# Refining a nanobody against a replication factor-A protein 1 domain

The target is a replication factor-A protein 1 N-terminal domain-containing protein from Rotaria: MHDVFISDRFNMSGQRLTTGALLRYLRGNSSEKAILQVVGIKTIDSKTDDPSVSAKRYRLMLSDGKSTFSSCMLGTQMNQLIEMNSLKENSIVRIDRVMVNAIDKQTGRVMLMLYELEVLQSDSERIGDPVALPLTDIINNGNNNTNRSETNDNNQTSTTTGKKNSC

The starting binder is a nanobody: QVQLQESGGGLVQAGGSLRLSCAASGRTISDYTLGWYRQAPGKERELVATITNIGSTIYADSVRGRFTIARDNAKNTVYLQMNSLNPEDTAVYYCNALYIPPDTFEPYQYWGQGTQVTVSS

This is the structural model for those sequences.
Amino acid sequence: MHDVFISDRFNMSGQRLTTGALLRYLRGNSSEKAILQVVGIKTIDSKTDDPSVSAKRYRLMLSDGKSTFSSCMLGTQMNQLIEMNSLKENSIVRIDRVMVNAIDKQTGRVMLMLYELEVLQSDSERIGDPVALPLTDIINNGNNNTNRSETNDNNQTSTTTGKKNSC
Amino acid sequence: QVQLQESGGGLVQAGGSLRLSCAASGRTISDYTLGWYRQAPGKERELVATITNIGSTIYADSVRGRFTIARDNAKNTVYLQMNSLNPEDTAVYYCNALYIPPDTFEPYQYWGQGTQVTVSS
Repeated sequence: MHDVFISDRFNMSGQRLTTGALLRYLRGNSSEKAILQVVGIKTIDSKTDDPSVSAKRYRLMLSDGKSTFSSCMLGTQMNQLIEMNSLKENSIVRIDRVMVNAIDKQTGRVMLMLYELEVLQSDSERIGDPVALPLTDIINNGNNNTNRSETNDNNQTSTTTGKKNSC
Repeated sequence: QVQLQESGGGLVQAGGSLRLSCAASGRTISDYTLGWYRQAPGKERELVATITNIGSTIYADSVRGRFTIARDNAKNTVYLQMNSLNPEDTAVYYCNALYIPPDTFEPYQYWGQGTQVTVSS
């Protein structure tokens, strides 16, 4: 590797990915406006009980240059970005609004819900050689075990802790 | 199947407040992401606020600071407190519940019938 600390995060146009941002999102840091690469797009089956609203949904795999995460659901208000071919595989995006949704609290499975993003570059080469984020890094790593508040159901225990749920 | 029923809409003067409620029946909603959307005449339905099953929230920019979403899992209900209303908030407001089954990973959305909010100047 020639430029070990920088070249794996840049494309030919000089766009940089925000290394580590996927894990920070998954641990609840939703305020960061990270620059990420779309490394997969999948149309998924989706259902609704209101026929006047589109049920079409897209799931993205996102890369921060080091890691990927495949359970990223695109808000339907942004479907046109894919359908007009502005957002596609290898596009570079800035995430402007994101939430974590707990899919299965027993297994610790979560999803990133993407509510707002901006396409910074529609066509790009793949940046880096990212690998899937290990589940253990998402659930718990011990480096930051301070307080956390768990849920609204508890509501008064203060805003303690990071969200340490082992499942 | 989940059924959603909104209430609390009506006519209010600019600067006023309303509280919308959405009662769910059929299943408990503790594992759902809940939300409020609105649709003005001639416009597409747009997100107003959403709250996940762990309490994280997002608001549309046009309502941030004025509206508050809250869920009460014990009452199977989600609320939207709307303060400092202006005529641009006039719309039909829809309750939404999103469930993503852990086994299929295929989302299912449920919608209420809507409640009209009209803000007069």

Residues are numbered sequentially along each chain, not by an antibody scheme. The site spans several target strands and neighboring loops. The binder's CDR2 lies against target R97, M99 and Y115. Its CDR3 covers target I103, M111 and M113, then runs along the target's S46 to D50 loop.

All structures here are predicted, and every binding outcome is computed from them rather than measured. Each round changes the binder and compares it with the reference, the best design so far.

## Round 1: I54R, P102F, F105W, Y108L

On a first look, these changes are predicted to hurt binding. In CDR2, R54 reaches target A102 and N144, where isoleucine made only glancing contacts. In CDR3, F102 loses proline's backbone hydrogen bond to target R109, W105 trades target I103 and R109 for I44 and M73, and L108 still rests on target K47. The pose shifts, perhaps from the added bulk, but no single change can be blamed.

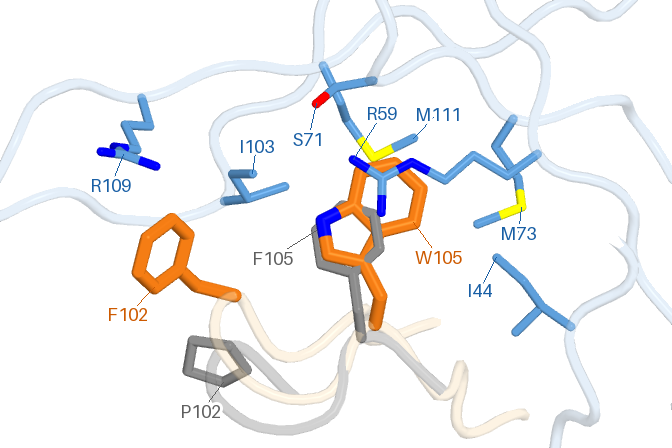
F105W and P102F near target R59, I103, R109 and M111, with old side chains gray, new ones orange and target residues blue. Only one of the repeated predictions is pictured each time, with dashes for its possible hydrogen bonds; the description keeps to bonds found in a majority of the models.

## Round 2: E106N, Y110R

With these CDR3 changes, predicted affinity is preserved. N106 stays against target D45 without glutamate's like charge. R110 lies on target D49 as tyrosine did, but forms no salt bridge. Better charge matching on paper brings no clear gain, so the reference stays.

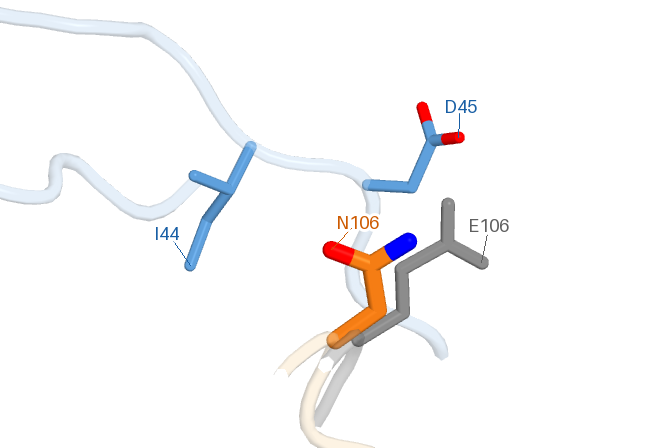
E106N beside target I44 and D45.

## Round 3: I51F, S56D, Y59P, I100T

This variant is modeled as a weaker binder than the reference. In CDR2, position 51 has no steady contact either way, and D56 settles on target M99. P59, which has no backbone NH, loses tyrosine's backbone hydrogen bond to target R97. In CDR3, the smaller, polar T100 only grazes the hydrophobic patch that isoleucine covered. Either loss could contribute.

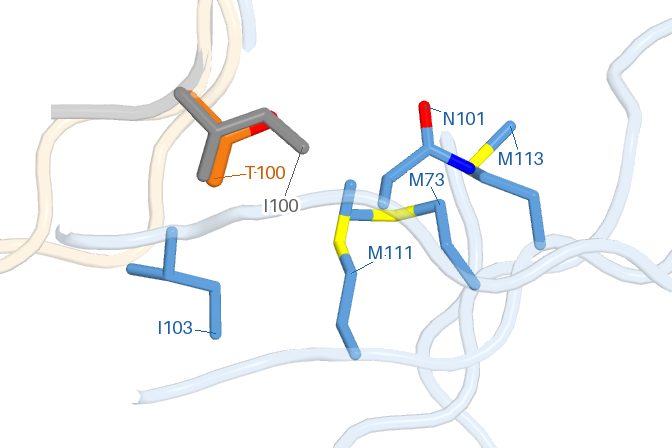
I100T near target M73, I103, M111 and M113.

## Round 4: S56F

With S56F, predicted affinity worsens. This CDR2 serine only brushes target M99 and V100, whereas phenylalanine lies against target G28, V100 and R148. The contacts do not explain the drop, but they show that touching more surface need not help.

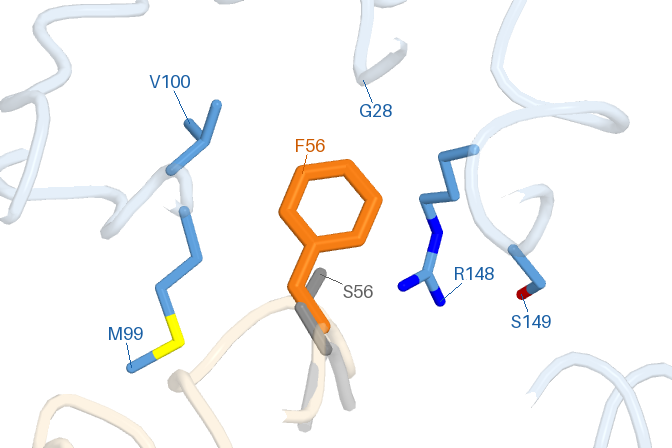
S56F among target G28, M99, V100 and R148.

## Round 5: I58T

Relative to the reference, I58T is predicted to bind about the same. In CDR2, threonine keeps isoleucine's contacts with target R97, M99 and Y115. Both side chains are beta-branched, which may explain the tolerance. The reference keeps isoleucine.

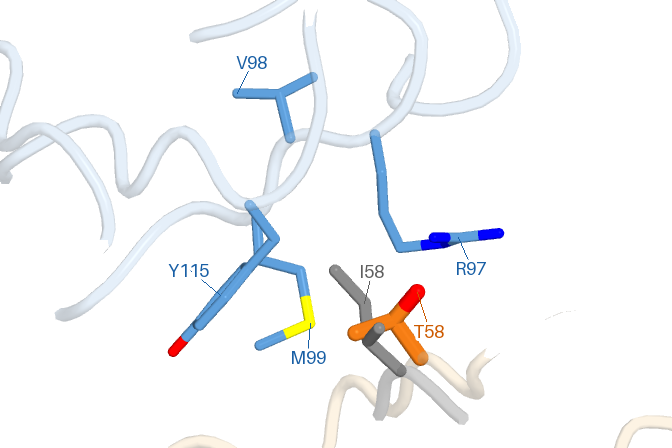
I58T facing target R97, M99 and Y115.

## Round 6: P102N

The modeled complex suggests that P102N leaves binding essentially unchanged. Like proline, asparagine touches target I103 and hydrogen-bonds to target R109, and it adds a bond to target D104. Such bonds may only replace those made with water. The change is not kept.

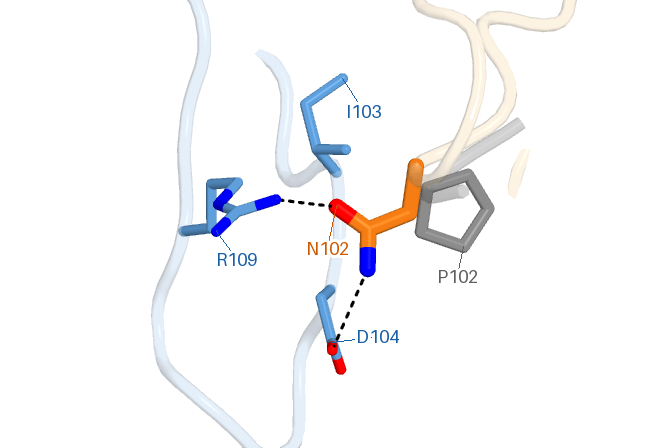
P102N beside target I103, D104 and R109.

## Round 7: T52Y

In the prediction, T52Y seems to hurt binding. The CDR2 tyrosine extends beyond threonine's partner, target M99, to target N101 and M113. However, binder T50 loses target M99, and binder N53 no longer nestles against target A102. The ring probably crowds its neighbors.

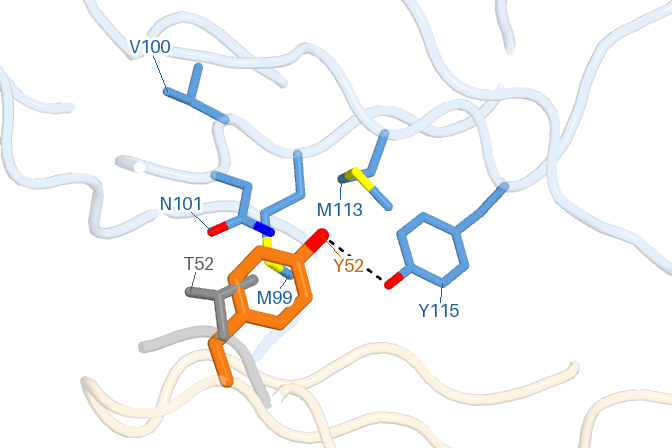
T52Y near target M99, N101 and M113.

## Round 8: P107H

When histidine replaces P107 in CDR3, predicted affinity slips. It keeps proline's contacts with target I44, S46, K47 and M73, and adds a backbone hydrogen bond to target D45. Yet binder I100 loses target I103, and binder F105 loses target R109 and M111. The larger side chain may displace the rest of the loop.

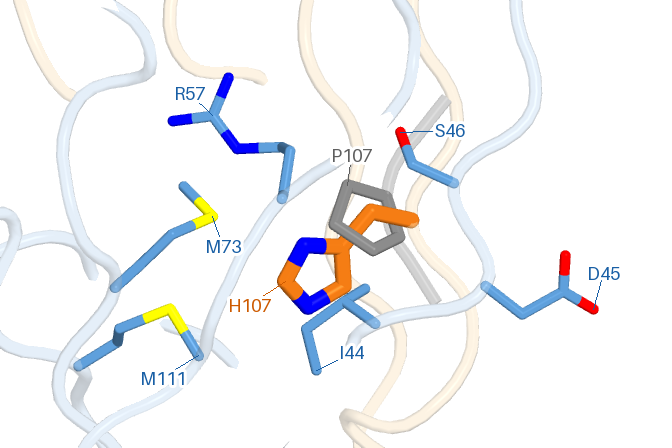
P107H against target I44, D45, S46 and M73.

## Round 9: T50W, T57L, P102D, Y108Q

Built from the reference, this variant is predicted to be the weaker binder. In CDR2, W50 keeps target M99 but loses target Y115, while L57 gives up a faint contact with M99. In CDR3, Q108 scarcely reaches target K47. D102 loses the bond to target R109 and sits near the like-charged target D104. Repulsion is a plausible contributor, since neutral asparagine was tolerated there.

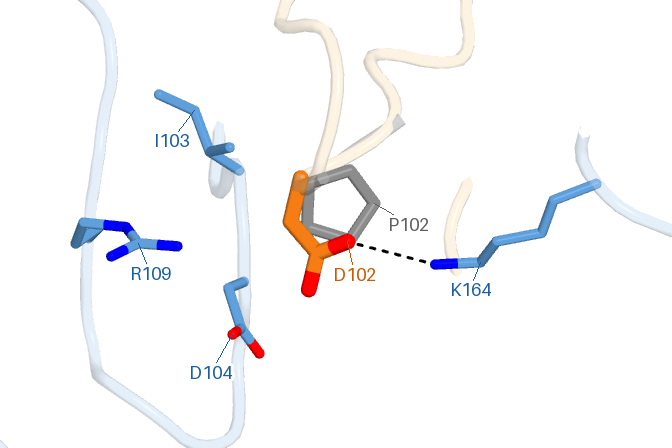
P102D near target I103, D104 and R109.

## Round 10: I51P, I58K, L98I, P102A

After these changes, predicted affinity worsens sharply. No reliable pose emerges, so new contacts cannot be read. P51 might distort the start of CDR2, and K58 could bring positive charge near target R97. In CDR3, L98 had only grazed the target, while P102 had contacted target I103 and R109. The cause remains unresolved.

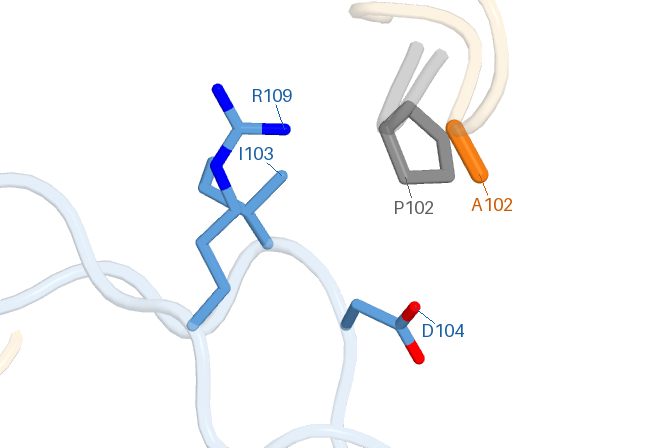
P102A near target I103, D104 and R109, with the variant overlaid on the reference pose.

## Round 11: P107F

Compared with the reference, P107F is expected to bind worse. The ring spreads onto target D45, A55, K56 and R57 but leaves target M73. Despite some gains elsewhere, binder R45 loses its salt bridge to target D50, I100 loses target I103, and F105 loses target R109. As with histidine, bulk here seems to unsettle other contacts.

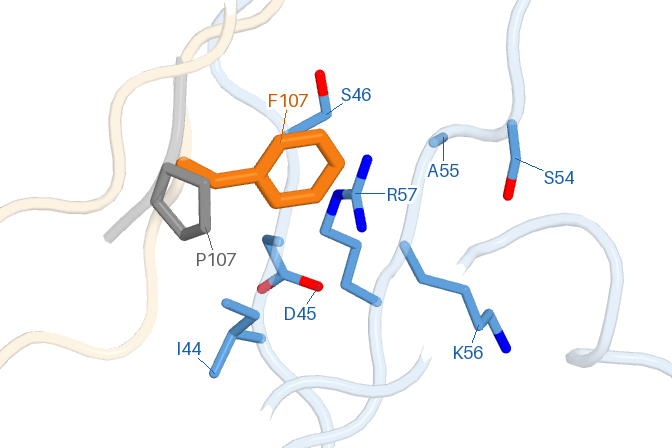
P107F among target I44, S46, A55 and R57.

## Round 12: G55R, P107R

Modeling suggests that this pair greatly loosens binding. The complex has no dependable pose. G55 in CDR2 had no steady contact, though glycine may help the loop turn. R107 fits the pattern of large residues faring poorly at that position, but its effect cannot be separated from that of R55.

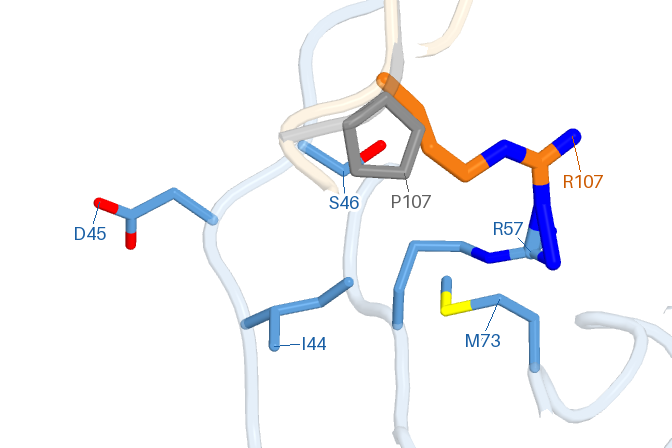
P107R with target I44, D45, S46, R57 and M73.

## Round 13: I58F

I58F appears to help predicted binding. Phenylalanine meets the same target residues as isoleucine, R97, M99 and Y115, and binder S30 gains a backbone hydrogen bond to target K105. A flat ring probably covers the methionine and tyrosine more fully than isoleucine or threonine can. This variant becomes the reference.

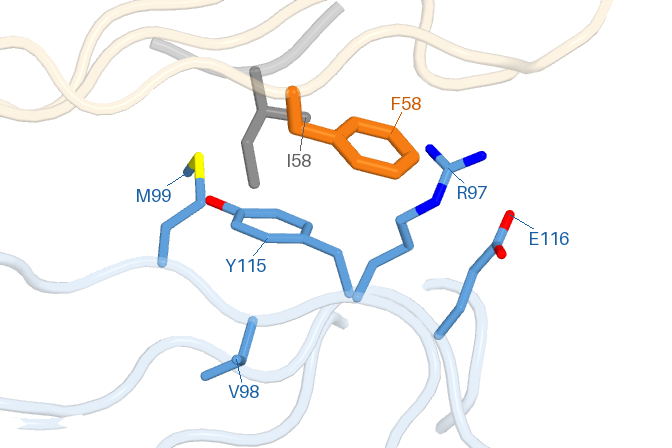
I58F facing target R97, M99 and Y115.

## Round 14: P107G, Q109N

With both CDR3 changes, predicted affinity climbs. G107 gives up proline's packing, keeps the backbone pairing with target K47 and adds a backbone hydrogen bond to target S46. N109 retains glutamine's pairing with target K47 and D49, and its side chain also bonds to the K47 backbone. Smaller residues may let the two loops fit more closely, though neither change is tested alone. Both are carried forward.

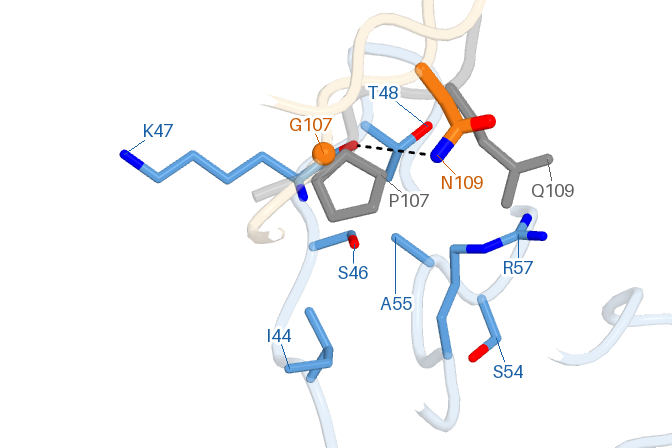
Q109N and P107G along target S46, K47 and T48.

## Round 15: I54V, T57A, F58W, F105L

This variant is predicted to bind more strongly than the reference. In CDR2, V54 eases off target V100, and A57 gains a backbone hydrogen bond to target R97. W58 keeps target M99 and Y115, trades R97 for Q77 and hydrogen-bonds to target E116, as its ring NH allows and phenylalanine could not. Binder R64 now forms a salt bridge with E116.

In CDR3, L105 touches less than phenylalanine but keeps target R59 and M111, adding a backbone hydrogen bond to R59. Binder I100 gains target M73 and M113. The credit belongs to the group, and all four changes enter the reference.

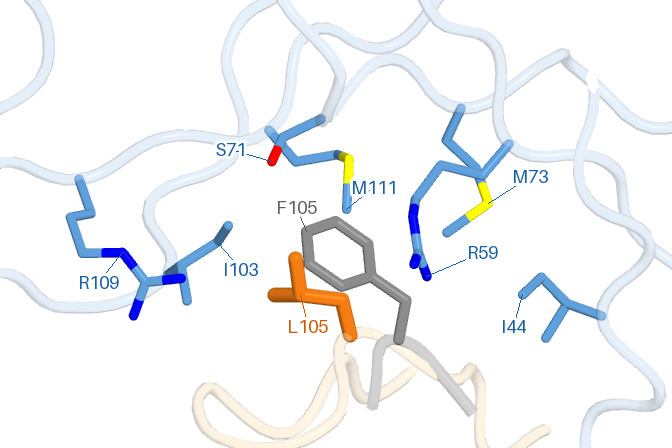
F105L near target R59, M73 and M111.

## Round 16: W58I

With W58I, predicted affinity falls steeply. Isoleucine returns to target R97, M99 and Y115, losing Q77 and the hydrogen bond to E116. The pose shifts. Some of the starting design's bonds to target R97 return, but binder A57 loses its bond to R97 and binder R64 its salt bridge. This single change suggests that tryptophan anchors the arrangement, and the reference keeps it.

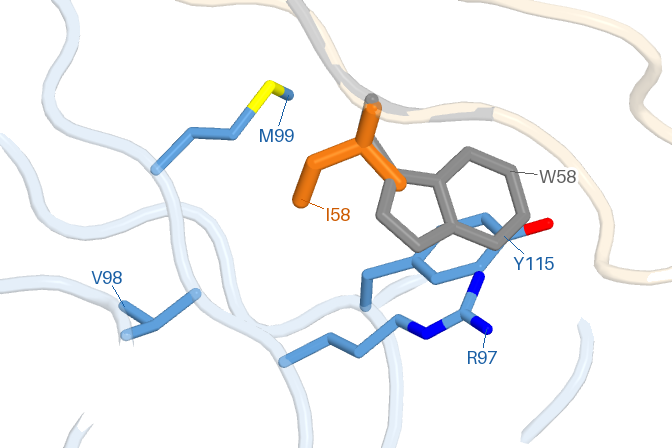
W58I near target R97, M99 and Y115, with the reference binder overlaid on the variant's pose.

## Round 17: D31Y, Y59H, T104Y, Y108E

Relative to the reference, this set is predicted to bind far worse. Y31 in CDR1 leans onto target K105, while H59 in CDR2 loses a faint contact with target E116. In CDR3, E108 only skims target K47, where tyrosine lay against it. Y104 reaches target I44, R59 and S71, whereas threonine merely brushed R59. The pose shifts, and binder L105 loses R59 and I100 loses target M113. Y104 may compete with L105 for space, but it is not tested alone.

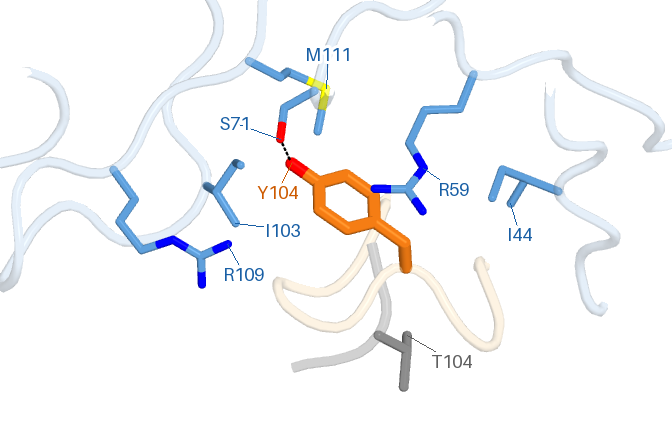
T104Y near target I44, R59 and S71.

## The resulting design

The best design comes from round 15 and carries I54V, T57A, I58W, F105L, P107G and Q109N. It has a confidently modeled interface and is predicted to bind far better than the starting nanobody.

Its sequence is: QVQLQESGGGLVQAGGSLRLSCAASGRTISDYTLGWYRQAPGKERELVATITNVGSAWYADSVRGRFTIARDNAKNTVYLQMNSLNPEDTAVYYCNALYIPPDTLEGYNYWGQGTQVTVSS

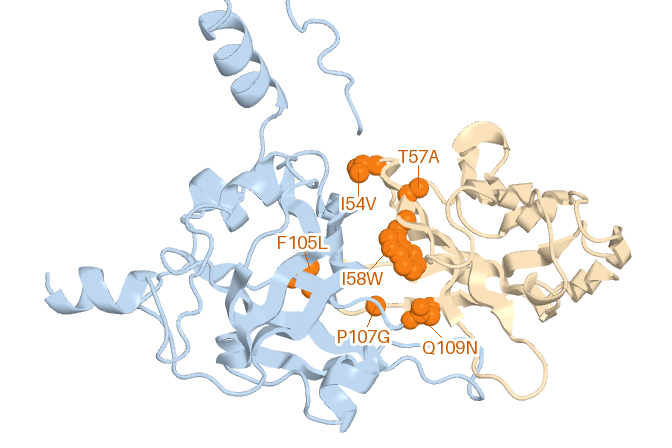
The final complex, with the target pale blue, the binder pale orange and side chains that differ from the start as orange spheres.

## What this target wants

The predictions most clearly favor an aromatic residue at binder position 58, over target M99 and Y115. Tryptophan also reaches target E116, alongside binder R64. Nearby, a compact residue such as threonine suits binder position 52.

In CDR3, the favored design places hydrophobic I100 and L105 against the surface around target M111. Binder positions 107 to 111 follow the target's S46 to D50 loop largely through backbone hydrogen bonds, with glycine at 107 and asparagine at 109 favored as a pair.

The predictions argue against large rings at binder positions 52, 56 and 107 and, less certainly, against an acid at 102 beside target D104. They favor new contacts that leave neighboring ones intact.